# Designing a nanobody against HypA

The target was the hydrogenase maturation factor HypA from Desulfovibrionaceae.

Target sequence: MHEISLMSDIMRIATEELVRHGGRRLTLVRVRYGVLNQIVPDAMRMAFDAFIAGTPHEGAALELKEEPLRLRCRGCGKEREAASREEMFRPCPSCGKFAGFECRAGDGIFLDHLEAE

Starting nanobody, numbered sequentially along the chain: EVQLVESGGGLVQPGGSLRLSCTASGMFFRIDSMGWYRQAPGNQRELAATIASSGLQIYADSVKGRFTISRDKNTVYLQMNSLKPEDTAVYYCHLRMQPIGGGPVDYWGQGTQVTVSS

In silico complex, binder last:
């Protein structure tokens, strides 16, 4: 359900950029998203296929790239891939301080790249 | 009447940071997206970053990894890190919204100057 709304935004923006640059059809759409966004790839592909069917964009590829959760310790600056969000509420395993963490990757949805002809 | 009030621009040294904010007021319609476009002297207005109601984020290639867009209700923020002289421009808040009984409408702020100079 959320994937249909997201794909609607993706397709609206992608086709606007296509027209602005004088393109005739999309050939590639790349979406990058975090593991925390809980995107269902099959739902994204189904929505994409539905949006391009019967249009000049038929045959375009959808690339989906999931990013792992990465946390940076606010105390020592060390970055690591985290197993879960719960690690944000524990002391840093590298420096031992309870200084908090910044989420560096793994939360966010991005229209990363478009190709067209 | 919809109004966009921008703030946070200014003069910074290369490598510095600024945080732009823009608040939309006077509306009771659905926001489709909010974002920032920029225009340097002699150039066309270009997208810097936008965030759609679905959470989809779009960045110009020139700002990826350095700029972060976020939204809280009717306010959009642009965190600009590692600023370069090439980022010098007037930054315009942009709102796209779907009014009741009509097609989508775009609104623009008055612009806020960002100057990156050594």
């Amino acid at each position: 359900m959320h994937e249909i709304s997201l794909m609607s935004d993706i397709m609206r923006i992608a086709t606007e950029e296509l027209v602005r640059h004088g393109g005739r059809r999309l050939t590639l759409v790349r979406v990058r998203y975090g593991v925390l966004n809980q995107i269902v790839p099959d739902a994204m592909r189904m929505a994409f296929d539905a949006f391009i069917a019967g249009t000049p964009h038929e045959g375009a590829a959808l690339e989906l790239k999931e990013e792992p959760l990465r946390l940076r310790c606010r105390g020592c600056g060390k970055e690591r891939e985290a197993a879960s969000r719960e690690e944000m509420f524990r002391p840093c395993p590298s420096c031992g301080k309870f200084a908090g963490f910044e989420c560096r990757a793994g939360d966010g949805i991005f229209l990363d790249h478009l190709e067209a002809e | 009447e919809v109004q966009l009030v921008e703030s946070g621009g200014g003069l910074v040294q290369p490598g510095g940071s600024l945080r732009l904010s823009c608040t939309a007021s006077g509306m009771f319609f659905r926001i489709d997206s909010m974002g920032w476009y920029r225009q340097a002297p002699g150039n066309q207005r270009e997208l810097a970053a936008t965030i759609a109601s679905s959470g989809l984020q779009i960045y110009a290639d020139s700002v990826k990894g350095r700029f972060t867009i976020s939204r809280d209700k009717n306010t959009v923020y642009l965190q600009m890190n590692s600023l370069k002289p090439e980022d010098t421009a007037v930054y315009y808040c942009h709102l796209r919204m779907q009014p009741i009984g009509g097609g989508p409408v775009d609104y623009w702020g008055q612009g806020t100057q960002v100057t990156v100079s050594s």

Every structure and every effect on binding described here was computed, and none was measured.

1. Substituting Ser54 to Arg in the binder's CDR2 was predicted to strongly disfavor binding relative to the starting design, our first reference. Ser54 had rested against Leu6 and hydrogen-bonded to Asp9, both on a helix of the target. With arginine, no reliable binding pose emerged. A positive charge beside an aspartate may sound attractive, but the long side chain probably could not fit where serine did.

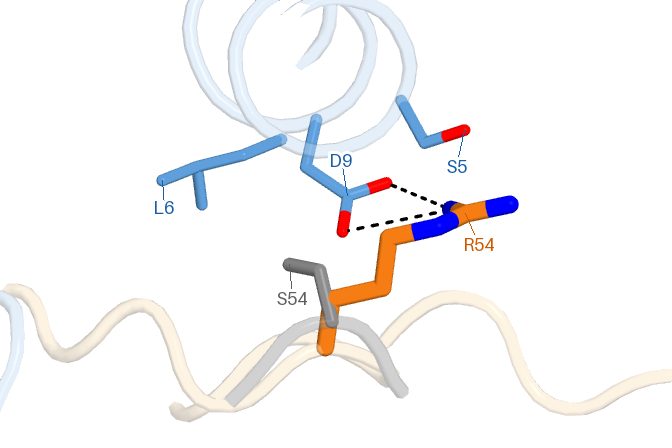
Ser54 to Arg near target Ser5, Leu6 and Asp9, with the old side chain in gray, the new one in orange and target residues in blue. Here and below, any dashes link polar atoms that lie close in one sampled model; the description keeps to bonds found in a majority of the models.

2. After the substitution of Leu56 to Thr, also in CDR2, the predicted affinity was much lower. Leucine had reached between the target's helix, at Leu6, Asp9 and Ile10, and its strand, at Ile109, Phe110 and Leu111. The variant could not be placed with confidence, suggesting that this largely hydrophobic groove was a poor home for a hydroxyl group.

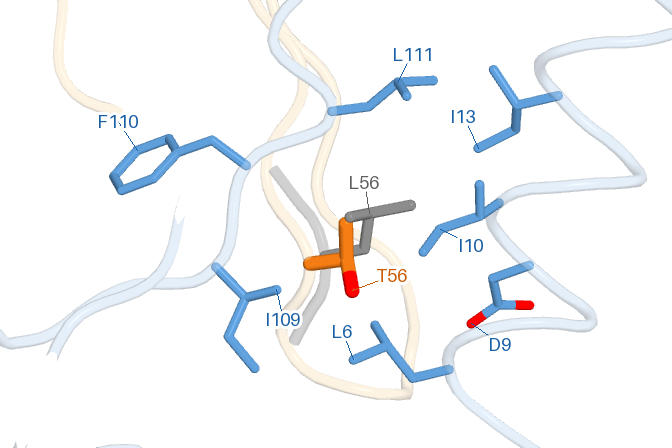
Leu56 to Thr, overlaid on the reference pose, among target Leu6, Ile10, Phe110 and Leu111.

3. The predicted effect of changing Gln57 to Glu in CDR2 was much weaker binding. Gln57 had formed backbone-to-backbone hydrogen bonds with target Ile109 and Leu111, as paired strands do, and had leaned on Phe110. Glutamate has the same backbone and nearly the same shape, yet gave no dependable pose. Its negative charge may have been unwelcome against this nonpolar stretch.

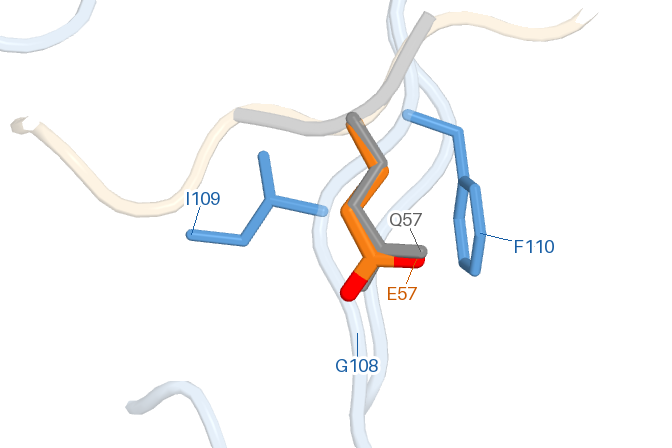
Gln57 to Glu beside target Gly108, Ile109 and Phe110.

4. With the reference as the baseline, Ser53 to Asp in CDR2 sharply lowered the predicted affinity. The serine had only grazed target Asp9, so there was little direct contact to lose. Still, the variant found no convincing pose, plausibly because the new carboxylate and Asp9 repelled each other.

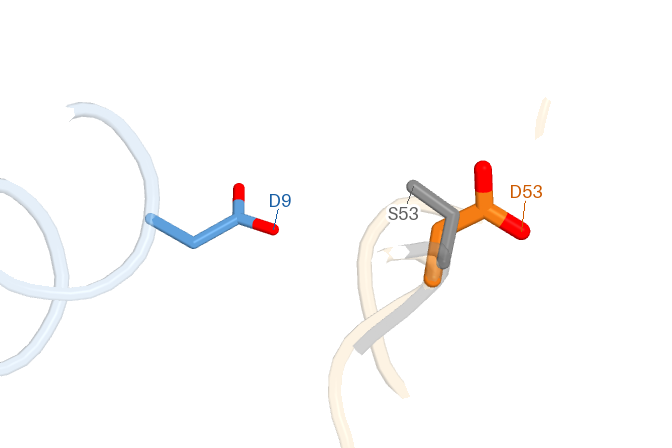
Ser53 to Asp next to target Asp9.

5. Combining Ser53 to Asn with Leu56 to Pro was predicted to disfavor binding heavily, leaving no trustworthy pose. Proline removed the leucine from the target's groove and could have distorted the backbone just before the paired strand. Asparagine replaced a marginal contact with target Asp9, and we could not separate the two effects.

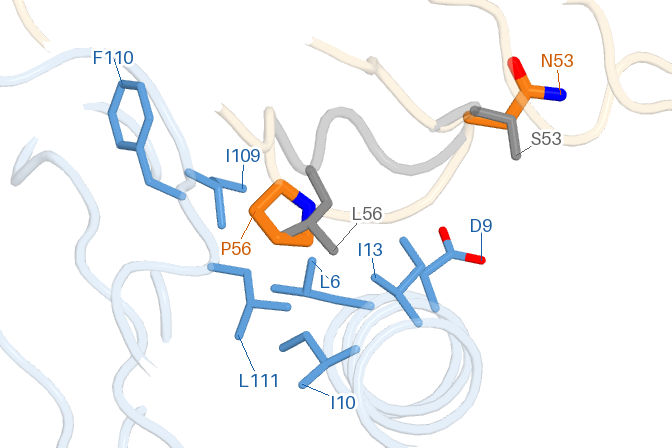
Ser53 to Asn and Leu56 to Pro, overlaid on the reference pose, near target Leu6, Asp9, Ile10 and Phe110.

6. After Ser53 to Ala together with Ser54 to Leu, the computed affinity was far lower, and the binder's position was uncertain. Both substitutions removed a hydroxyl near target Asp9, including the one that had hydrogen-bonded to it. Leucine may also have crowded the helix, although neither change was tested alone.

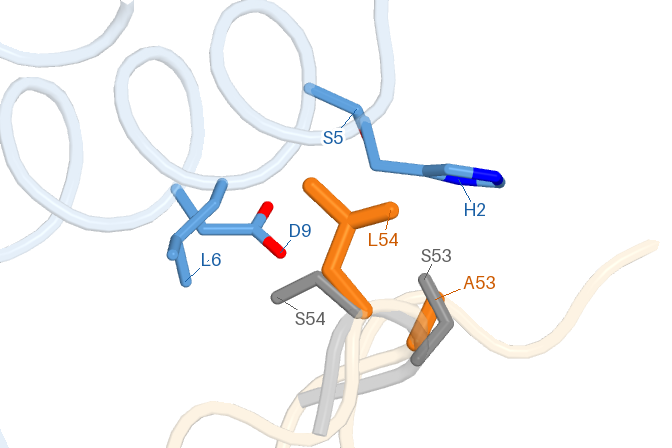
Ser53 to Ala and Ser54 to Leu, overlaid on the reference pose, beside target His2, Ser5, Leu6 and Asp9.

7. The expected effect of Ser33 to Arg in CDR1 was stronger binding. Serine had made no consistent contact, whereas arginine lay along target Ile13 and formed a salt bridge with Glu16. It also came close to the like-charged target Arg12. However, binder Arg96 in CDR3 was no longer near Arg12, and binder Asp32 now formed a salt bridge with it, though at the price of approaching target Asp9. The new charge pairs apparently outweighed the repulsions, and this variant became the reference.

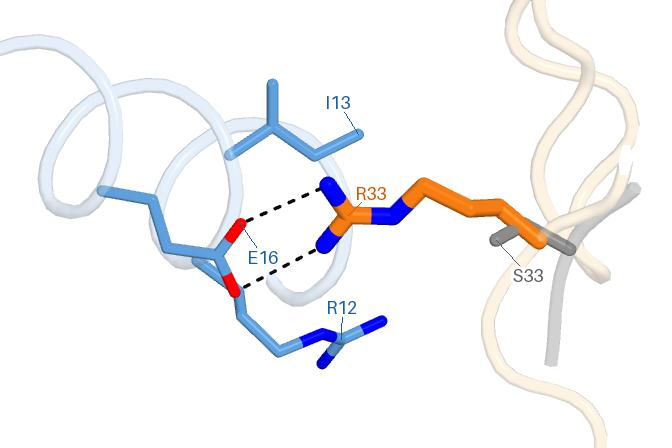
Ser33 to Arg facing target Arg12, Ile13 and Glu16.

8. Against this new baseline, Ala52 to Ser with Leu56 to Thr, both in CDR2, greatly lowered the predicted affinity. Ala52 had touched target Asp9 and Leu56 had filled the groove, but now no credible pose remained. Threonine had already been very damaging alone, so we learned little about the serine.

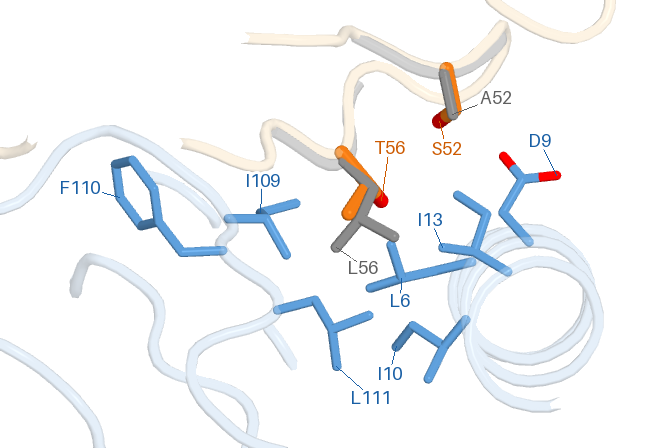
Ala52 to Ser and Leu56 to Thr, overlaid on the reference pose, near target Leu6, Asp9, Ile10 and Leu111.

9. Substituting Leu56 to Ile was predicted to disfavor binding. Isoleucine kept the helix contacts with target Leu6, Asp9 and Ile10, but no longer reached Ile109, Phe110 or Leu111. Elsewhere, binder Ala52 lost touch with Asp9, and binder Ser54 with Leu6. Binder Asp32 escaped the like charge of Asp9, while binder Arg33 approached that of target Arg20. These scattered changes suggested that isoleucine's shape had shifted how the binder sat.

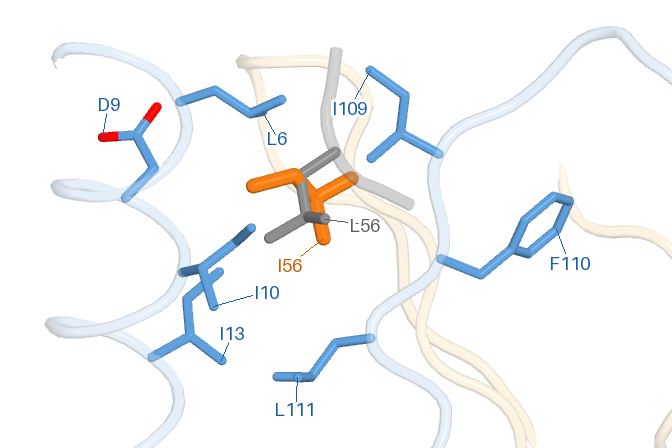
Leu56 to Ile among target Leu6, Asp9, Ile10, Ile109, Phe110 and Leu111.

10. After Asp32 to Glu in CDR1 and Ala52 to Met in CDR2, the predicted affinity was higher. The longer glutamate kept the salt bridge to target Arg12 and also lay against that residue, while remaining near Asp9. Methionine kept alanine's contact with Asp9 and extended to target Ile13, which binder Arg33 stopped touching. Either substitution, or both, could have supplied the gain. We carried both into the new reference.

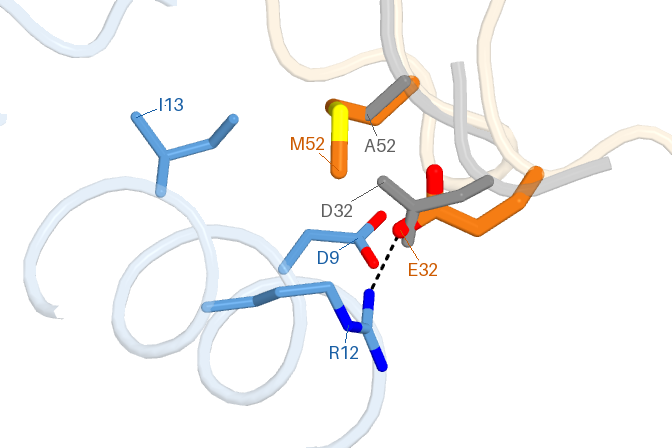
Asp32 to Glu and Ala52 to Met beside target Asp9, Arg12 and Ile13.

11. The modelled effect of Met52 to Ser was weaker binding. Serine stayed against target Asp9 and even added a hydrogen bond to it, but gave up Ile13. Binder Arg33 regained its own contact with Ile13, evidently without making up the difference. Nonpolar reach seemed to be worth more here than an extra hydrogen bond.

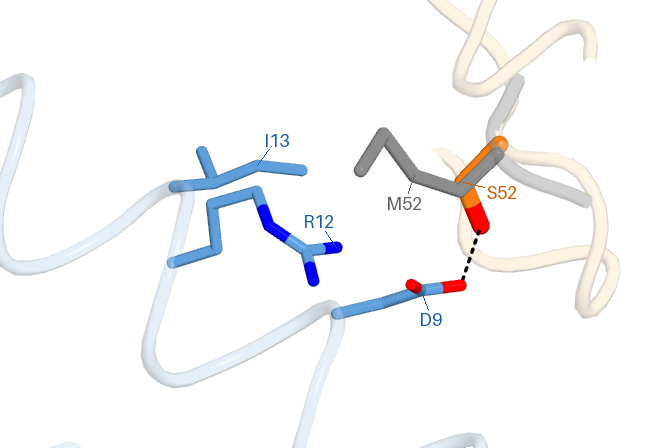
Met52 to Ser near target Asp9, Arg12 and Ile13.

12. Compared with the reference, Leu56 to Phe lowered the predicted affinity by a wide margin. Leucine's contacts across the target's helix and strand gave way to an unresolved pose. Hydrophobicity alone was apparently not enough, and the rigid ring was probably too large for the groove.

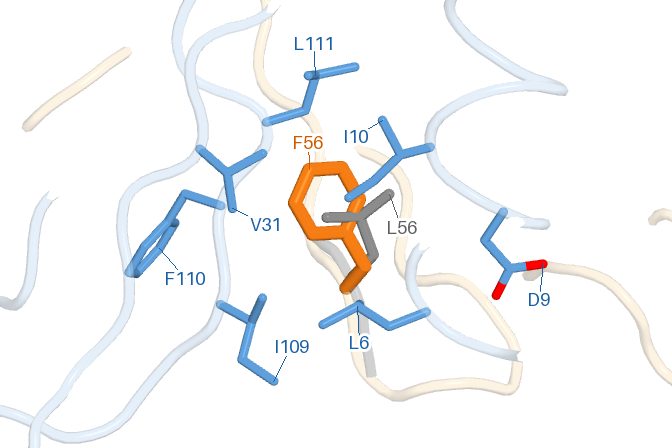
Leu56 to Phe, overlaid on the reference pose, among target Leu6, Ile10, Val31, Phe110 and Leu111.

13. Substituting Glu32 to Gln was predicted to disfavor binding. Glutamine still lay against target Arg12, but losing the charge removed both the salt bridge to it and the repulsion from target Asp9. Because the two side chains are so similar in shape, we could infer that the attraction had been worth more than the repulsion cost.

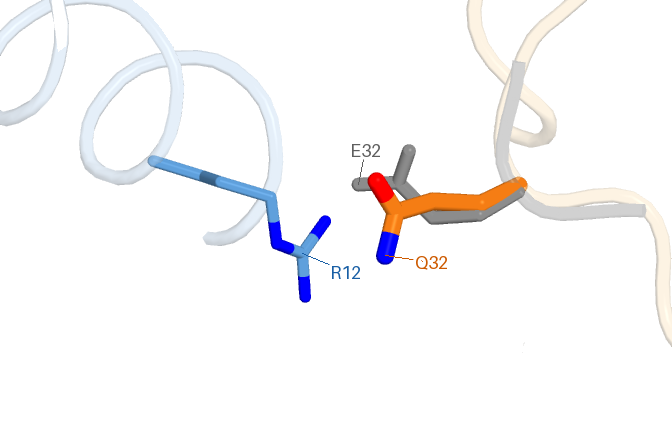
Glu32 to Gln beside target Arg12.

14. After Ser54 to Gly, the modelled affinity was lower. In the current reference, serine touched target Leu6 and Asp9, and hydrogen-bonded to Asp9 through both its side chain and its backbone. Glycine merely brushed Asp9. Since glycine could hardly crowd anything, this suggested that serine contributed through its bonds as well as its small size.

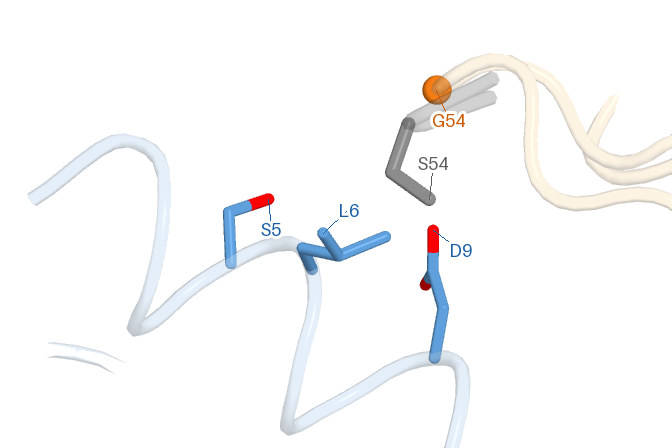
Ser54 to Gly near target Ser5, Leu6 and Asp9.

15. The predicted effect of Ile58 to Phe in CDR2 was stronger binding. Isoleucine had bridged target Ile13 on the helix and Leu111 on the strand. Phenylalanine kept both contacts and reached farther along the helix to Glu17. This site apparently had room for a ring to cover more surface, and the variant became the reference.

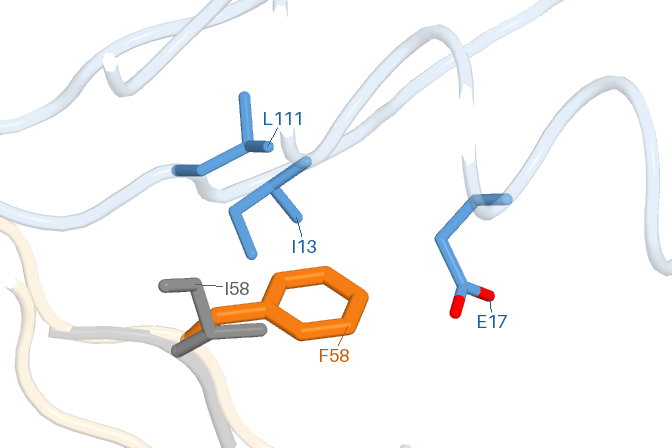
Ile58 to Phe against target Ile13, Glu17 and Leu111.

16. From that baseline, Leu56 to Lys with Tyr59 to Gln, both in CDR2, cut the predicted affinity severely and left no reliable pose. Lysine brought a charge to the target's hydrophobic groove, while glutamine replaced a ring that had rested on target Phe110. Both were plausible liabilities, but their shares remained unknown.

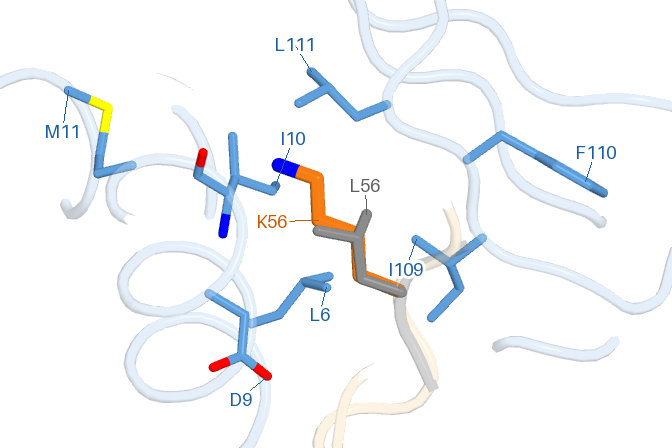
Leu56 to Lys, overlaid on the reference pose, among target Leu6, Ile10, Met11, Phe110 and Leu111.

17. Substituting Gln57 to Trp was predicted to strongly disfavor binding. Tryptophan preserved the backbone hydrogen bonds to target Ile109 and Leu111, kept the contact with Phe110, and added side-chain contact with Ile109. These contacts did not explain the loss.

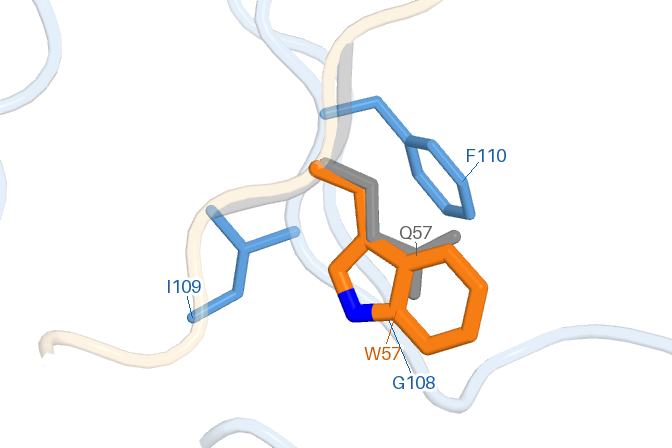
Gln57 to Trp beside target Gly108, Ile109 and Phe110.

18. After Ser54 to Asp, the computed affinity was much lower, with no convincing pose. Serine's hydroxyl had been hydrogen-bonded to target Asp9. Aspartate put a second negative charge there instead, probably turning a close attraction into a repulsion.

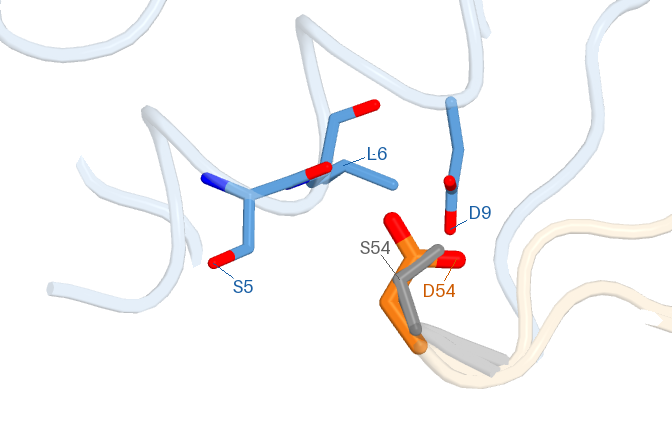
Ser54 to Asp, overlaid on the reference pose, near target Ser5, Leu6 and Asp9.

19. The expected effect of Leu56 to Val was binding neither stronger nor weaker, so the reference kept its leucine. Valine touched target Leu6, Asp9 and Ile10 but not the strand, and binder Ser54 packed less closely against Asp9. Isoleucine had lost the same strand contacts in an earlier reference and fared worse, so those contacts alone could not explain its penalty. Valine is also close to threonine in shape, which supported the inference that threonine's problem had been polarity.

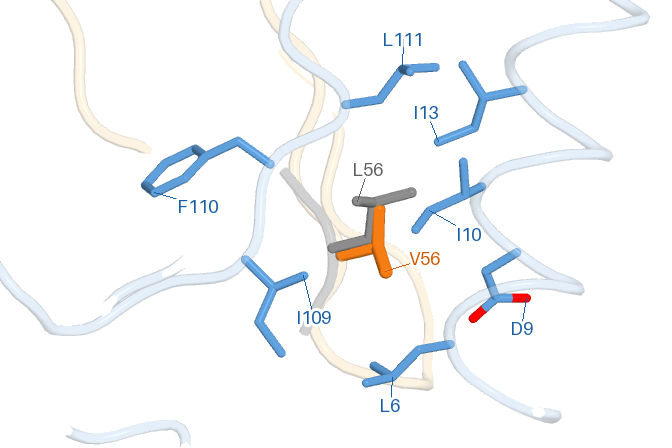
Leu56 to Val among target Leu6, Asp9, Ile10, Ile109, Phe110 and Leu111.

The best design overall was variant 15, carrying Asp32 to Glu, Ser33 to Arg, Ala52 to Met and Ile58 to Phe. It had a confidently modelled interface and was predicted to bind far better than the starting nanobody.

Final sequence: EVQLVESGGGLVQPGGSLRLSCTASGMFFRIERMGWYRQAPGNQRELAATIMSSGLQFYADSVKGRFTISRDKNTVYLQMNSLKPEDTAVYYCHLRMQPIGGGPVDYWGQGTQVTVSS

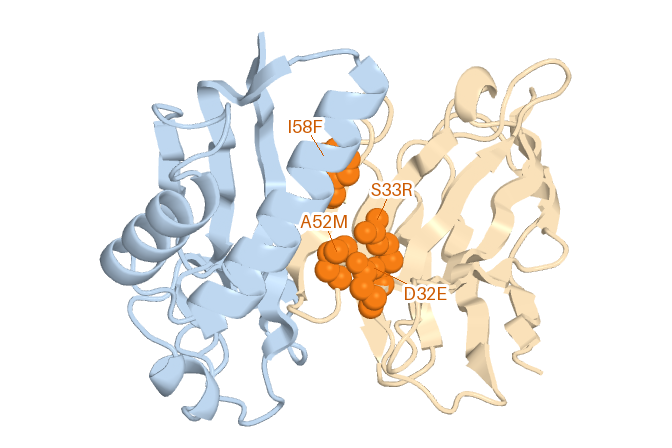
The final complex, with the target in pale blue, the binder in pale orange and the side chains that differ from the start as orange spheres.

So what did HypA want from a binder? The predictions favored a CDR2 that paired with the target's strand and fitted closely against the neighboring helix. Binder position 56 needed a modest aliphatic side chain, leucine or valine. Isoleucine fared worse, and threonine and phenylalanine far worse, as did the pairs containing proline or lysine. Position 54 favored serine, small and able to hydrogen-bond to target Asp9. Position 57 supplied the backbone pairing and did far better with glutamine than with glutamate or tryptophan. Alongside it, binder Tyr59 rested on target Phe110, and framework Lys64 hydrogen-bonded to the backbone of target Asp112, although neither was varied alone.

Around that core, the predictions favored larger nonpolar side chains near target Ile13, namely methionine at binder position 52 and phenylalanine at 58. They also favored complementary charges along the helix, with binder Glu32 meeting target Arg12, and binder Arg33 joining Arg96 at target Glu16. The things to avoid were acids at binder positions 53 and 54, bulk at 54, and polar or oversized side chains in the groove at 56.